The target is a Nudix hydrolase domain-containing protein from Chloroflexota.

Target sequence: MMGQSPTTVQTVRDALQFPLPGHAARLSMAVRPRPGDRPDLPDPCPHEAAVLVLLYEREGQLVIPVTLRTQTVETHKGQLSLPGGAREPQDSDFAQTALRETCEELGIPENVLEIWGALTPLFIPPSRFCVHPYVGYASGVLALRPDPNEVAEVIEVPLQHLLDPATRQVETHVRGNQRFQVPFYRVASQKIWGATAMILGEFLALLSTAQGSGGRSA

Starting binder: MSEEMRRLRRFVYRDFANAEYPDTEDLEEMFNQYIKLLLKRIEDPEVKREAERRAEEIRRLFRRVKNDEDREEAVDAIFELFEFIFGS

Computed backbone of the complex, before any changes:
């Protein structure tokens, strides 16, 4: 149903006026098992970051950029993630953190970005991070200028591609004596999984709820 | 803070915020690689000496990890050290 007509900018903006589907909606994209998973954040959060689901138009369709960081250390190999980072003293709140870090990472001016709303904060059990996700929009013709010392690649994922049920796949990862079922969104030769996929999963569920379609079984 | 230290801080936070597996070994290896880069860039010798001392304490914590609480203690100590370095 969502795949039968294009989702517009206004559709996304309107969806953010609906109640967030929350952690339950993200579980379809969670690694399983997810040891230490919890629907609420610790109080206080030990460590915090903010990320942005940024939307803009490219060649007549809405896209969401994800980034592949330059390989500074060997243990973090090629995971696609949403732009974002840690709060700094000049940030008035985590929305401002998400905006500032996105602009620095993608090399775009802050005045073209508008934060439209928040998604549900997500706990990352292995590192004890609380991630604060936001949704934003950039208007006009956007020219990205990522710093090659920080970003190896930017992938502009069409929103329509994420809404296609065939994009979601599952694979098995083996870590020591444990087996994990890993849902992911396939994007060309790459995969979006883990926290990034969970955040996108809530975002996509929100869009489905706002349009009254049951693109994902409730 | 220098441009290189700002970049390293961004990398540290994003790498750890995207950790999905409870693999103590992966967290320890990531720590070891980042602390090596950070120590090279500390200009104040007293800060560097303290960072080296805390880094050795963190390695000792990792050698003793046997449960989630031990891993959590080690991870918290990592970020206490990193923020000490970034804030100095």

All structures and binding effects described here are computed, and none has been measured.

Trial 1 is R10N, in the binder's first helix, where R10 forms salt bridges with the target's E104 and E150. Judged against the starting design, the variant's predicted hold is neither firmer nor looser. N10 only grazes the target, but binder R6 now pairs with target E88 and E104, which may compensate. The starting design remains the incumbent.

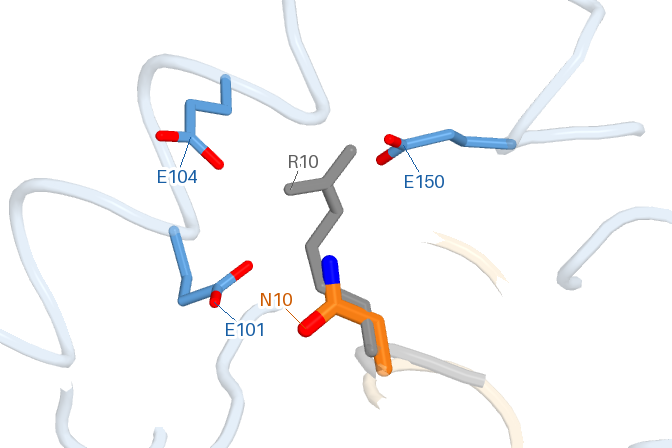
R10N beside target E101, E104 and E150, with the old side chain gray, the new one orange and target residues blue. Only one of the repeated predictions is pictured each time, with dashes for its possible hydrogen bonds; the text goes by what most predictions agree on, which may be fewer bonds.

Trial 2 is L8V/F11V/A19N. In helix 1, F11 rests against target R69, T72 and E150, while L8 and the loop residue A19 make only glancing contact. The set is expected to weaken binding and is dropped. V11 keeps only T72, and binder D15 loses its salt bridge to target R69. The missing ring is a plausible cause, though no mutation is isolated here.

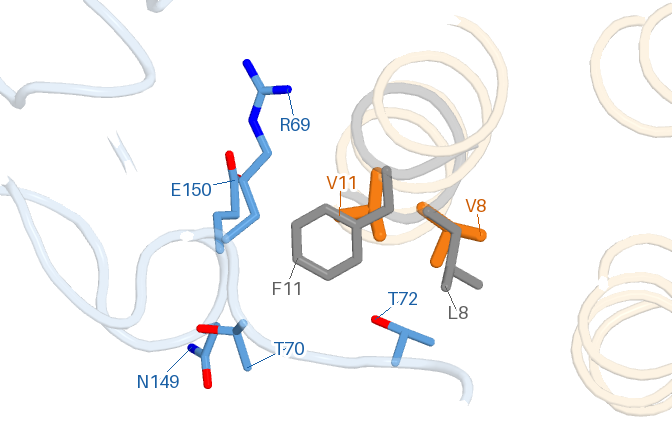
F11V and L8V with target R69, T72 and E150.

Trial 3 is Y21W, in the loop after helix 1. Y21 hydrogen-bonds to target H173 and lies against R175, F180 and W193. Compared with the incumbent, the variant shows no change in predicted affinity and is not kept. W21 adds target V31 but gives up the hydrogen bond, possibly an even trade.

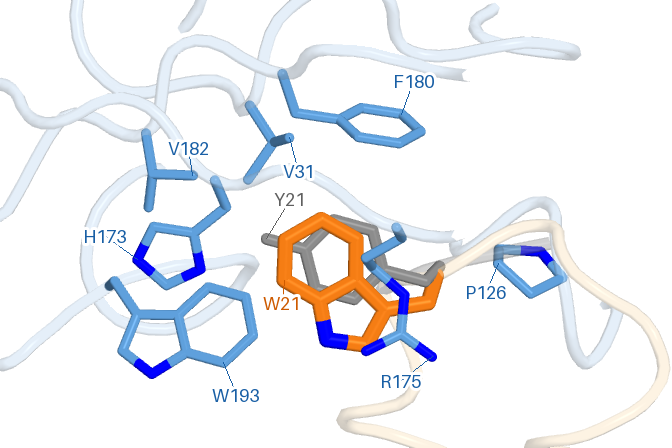
Y21W among target V31, H173, R175, F180 and W193.

Trial 4 is Y13T, replacing a helix 1 ring that touches target A86 and F129. The predicted hold is firmer, and this becomes the incumbent. T13 keeps both neighbors and adds target G85, while binder R14 gains a hydrogen bond to target S81. A compact side chain may let the helix settle better against this stretch of backbone.

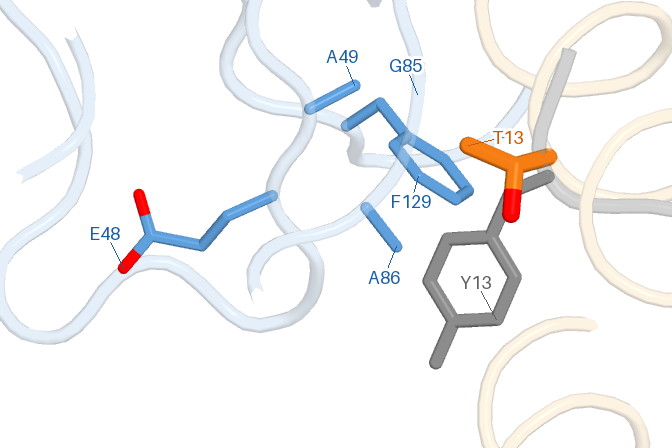
Y13T next to target G85, A86 and F129.

Trial 5 is E20L/R71L/F79Y. Loop residue E20 pairs with target R34, touches W193 and G194, and hydrogen-bonds to the A195 backbone. In helix 4, R71 brushes target P126, and F79 sits against H47 and F129. The combination is expected to weaken binding and is discarded. L20 retains only W193, L71 has no lasting contact, and Y79 adds a hydrogen bond to the target's S127 backbone. I suspect the loss of E20's polar contacts, but the effects cannot be separated.

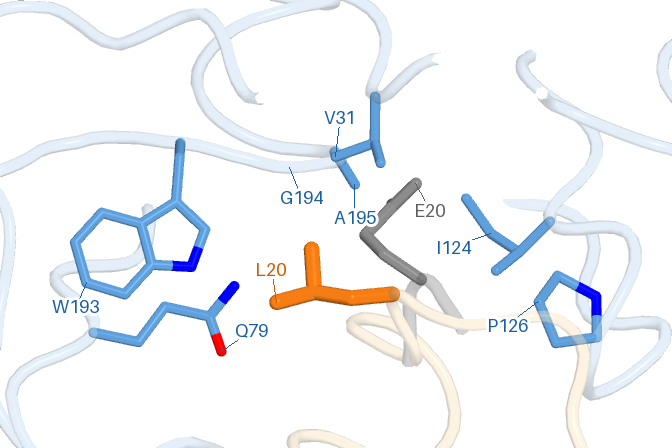
E20L near target W193, G194 and A195.

Trial 6 is Y21G, removing the side chain that contacts target V31, H173, R175, F180 and W193. The variant shows no change in modelled affinity, so the incumbent stays. G21 hardly reaches the target, but binder P22 picks up V31 and F180. The loop can apparently cover part of this surface without the tyrosine.

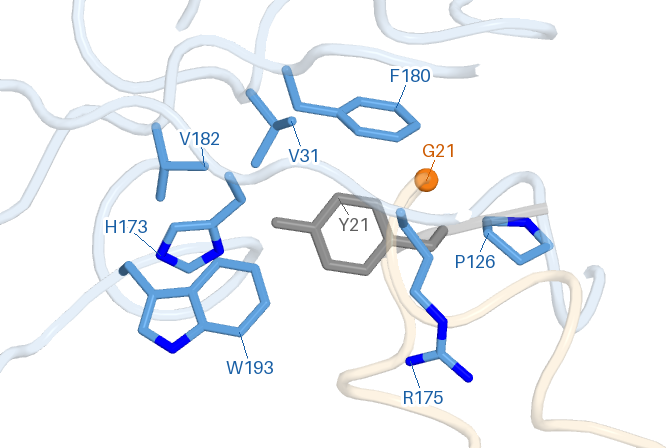
Y21G with target V31, P126, F180 and W193.

Trial 7 is F11Y, adding a hydroxyl to the ring against target R69, T72 and E150. The predicted hold is neither firmer nor looser, and the mutation is left out. Y11 preserves those contacts and hydrogen-bonds to the backbone of target N149 and E150. Those bonds may only repay the cost of taking the hydroxyl out of water.

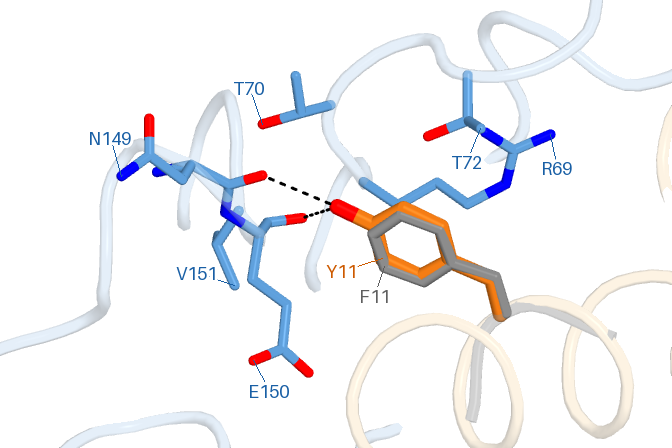
F11Y beside target R69, T72, N149 and E150.

Trial 8 is E20D, shortening the acid that reaches target R34, W193, G194 and A195. It is expected to weaken binding and is rejected. D20 keeps the backbone hydrogen bond to A195 but loses R34 and W193. Since the charge is unchanged, glutamate's extra reach seems to matter.

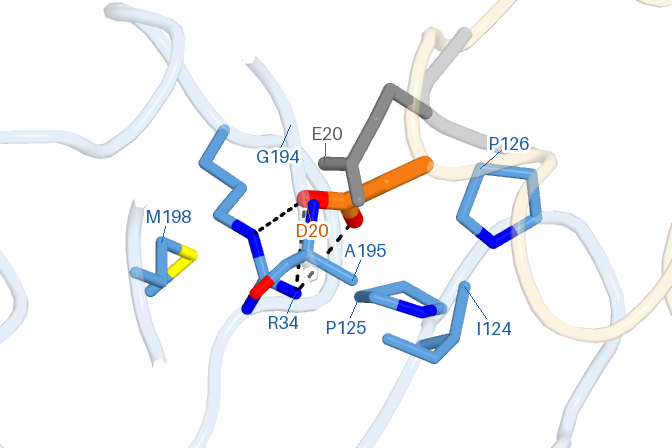
E20D near target R34, G194 and A195.

Trial 9 is R9M, in helix 1. In the incumbent, R9 only skims target A86, R87 and E88. The variant shows a loss of predicted affinity and is set aside. M9 still grazes E88, so the contacts explain little. Losing a positive charge near that acid, which R9 pairs with in the starting model, may be the cost.

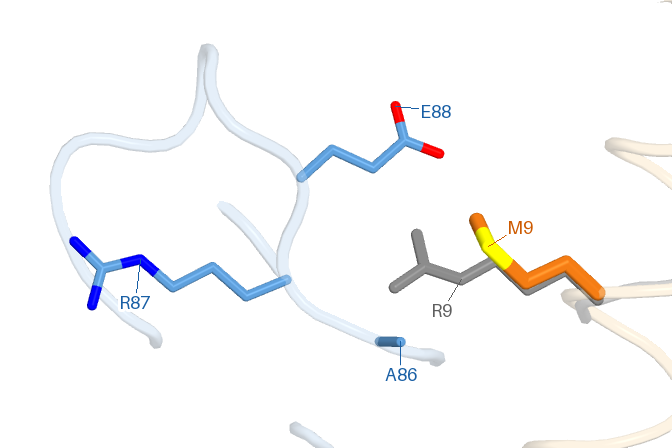
R9M alongside target A86, R87 and E88.

Trial 10 is R14L, also in helix 1. R14 hydrogen-bonds to target T67 and S81 and forms a salt bridge with E105. The modelled hold is firmer, making this the incumbent, with Y13T carried along. L14 nestles against target R69, G84 and G85, although the bridge from binder D15 to R69 disappears. Burying an arginine is costly, and leucine probably fills this space without that penalty.

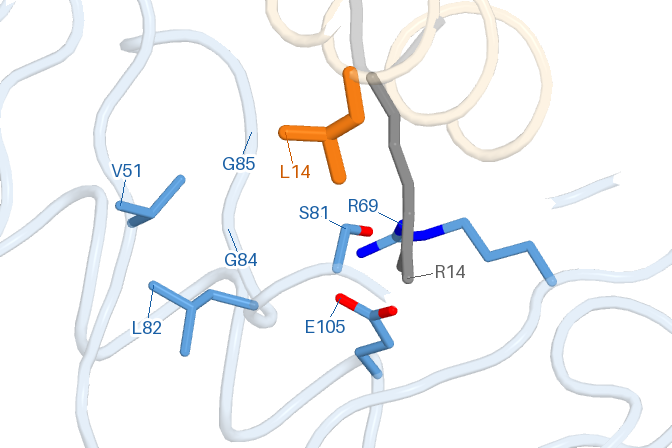
R14L among target R69, S81, G84, G85 and E105.

Trial 11 is Y21I, at the tyrosine that hydrogen-bonds to target H173 and touches V31, R175, F180 and W193. It is expected to leave binding as is, and the incumbent stands. I21 keeps the last three contacts, and binder P22 gains target P126 and F180. With tryptophan and glycine also tolerated, this position looks permissive.

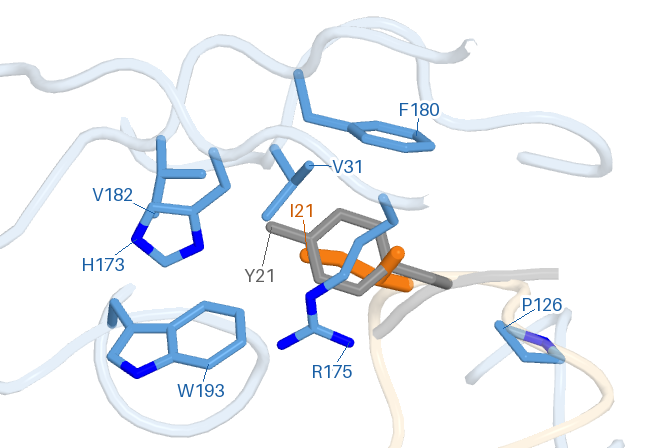
Y21I with target H173, R175, F180 and W193.

Trial 12 is R6I/E72A/F79L. In helix 1, R6 pairs with target E88 but also sits near the like-charged R100. In helix 4, E72 pairs with target R128, and F79 contacts H47 and F129. The variant shows no change in predicted affinity and is not adopted. I6 and A72 lose their salt bridges, while L79 keeps both neighbors. Bridges from binder R9 to target E88 and binder D15 to target R69 return, perhaps offsetting the losses.

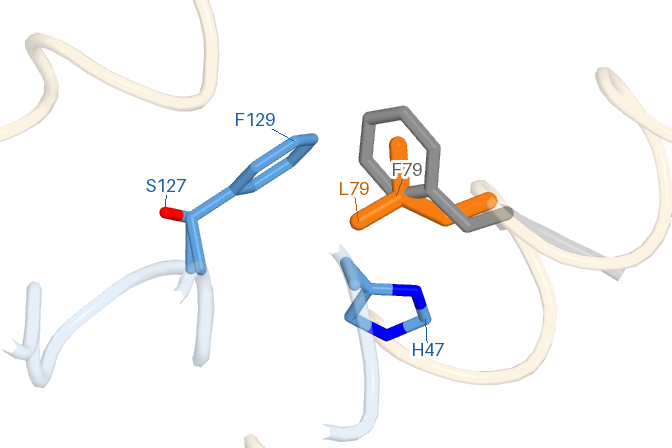
F79L against target H47, S127 and F129.

Trial 13 is E80N, at a helix 4 position with no persistent target contact. The predicted hold is neither firmer nor looser, so the incumbent is retained. N80 also stays clear of the target, which likely explains the indifference.

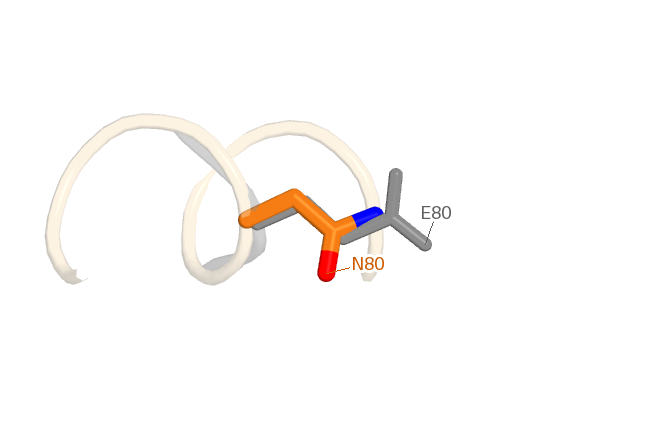
E80N, with no target residue close enough to be drawn.

Trial 14 is T13W/F16H/P22W. T13 touches target G85, A86 and F129. F16, late in helix 1, lies against target S127 and F129 and hydrogen-bonds to S127 through its backbone, while loop residue P22 touches target P35. The set is expected to leave binding as is and is not carried forward. W13 trades G85 for A49 and a hydrogen bond to the target's E48 backbone, H16 keeps the old contacts, and W22 shifts to target P126. A large ring can evidently fit at 13, though gains and losses may cancel.

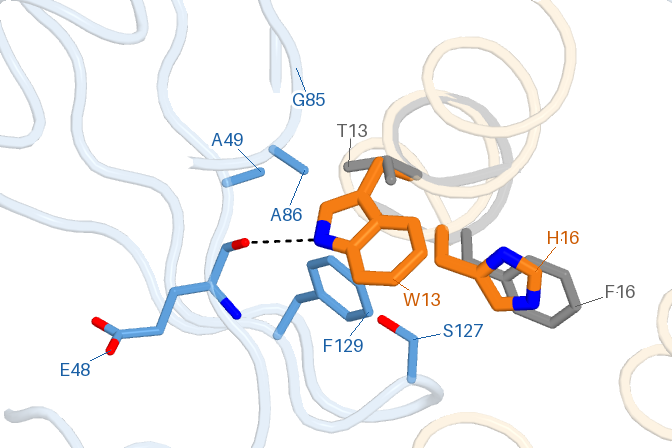
T13W and F16H near target E48, A49, A86, S127 and F129.

Trial 15 is F16A/Y21I/E29K. F16 contacts target S127 and F129, Y21 sits among V31, H173, R175, F180 and W193, and E29 in helix 2 brushes target T75. The variant shows a gain in predicted affinity and becomes the incumbent. A16 keeps the backbone hydrogen bond to S127 and the F129 contact, I21 touches only F180, and K29 leans on T75. Binder A19 gains target P126, and binder D15 pairs with target R69 again. Y21I alone was neutral, which suggests a role for the other two mutations or for the combination.

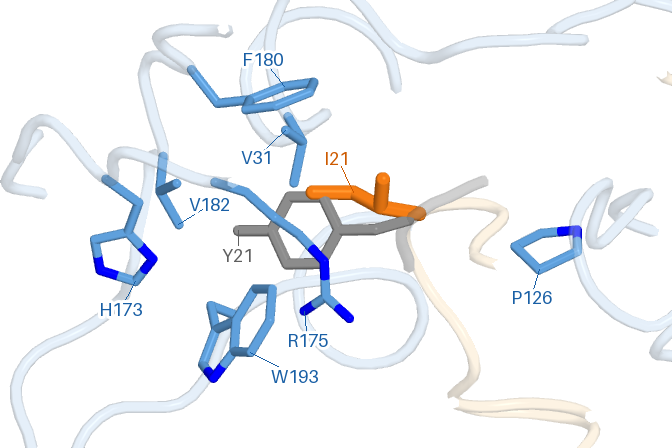
Y21I with target V31, R175, F180 and W193.

The best design overall carries Y13T/R14L/F16A/Y21I/E29K. It is predicted to bind far better than the starting design, and its interface is modelled with confidence.

Final binder: MSEEMRRLRRFVTLDAANAEIPDTEDLEKMFNQYIKLLLKRIEDPEVKREAERRAEEIRRLFRRVKNDEDREEAVDAIFELFEFIFGS

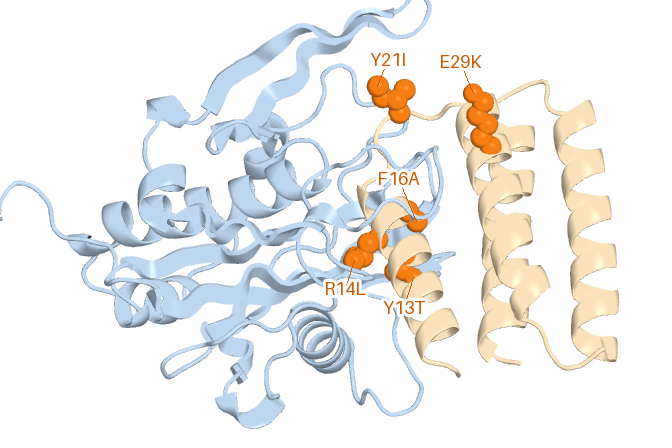
The final complex, target pale blue and binder pale orange, with side chains that differ from the start as orange spheres.

For this target, the predictions favor a first helix with compact threonine at 13 and nonpolar leucine at 14, set against the target's G84 to A86 stretch and R69. An aromatic ring suits binder position 11, and alanine is enough at 16, where the hydrogen bond comes from the backbone. Arginines at 7, 9 and 10 face target acids, including E88, E104, D147 and E150, while binder D15 pairs with target R69. In the loop, glutamate is preferred at 20, whereas 21 accepts very different side chains.

Further out, binder D23 and D26 meet target R175, E72 and D76 meet target R128, and a hydrophobic residue at 79 covers target H47 and F129, although none of these was tested alone. The predictions argue against shortening E20 or replacing R9 with methionine and, less certainly, against leucine at 20 or valine at 11. They also give little reason to chase hydrogen bonds for their own sake, since adding them at 11 brings no computed gain and giving them up at 14 accompanies one.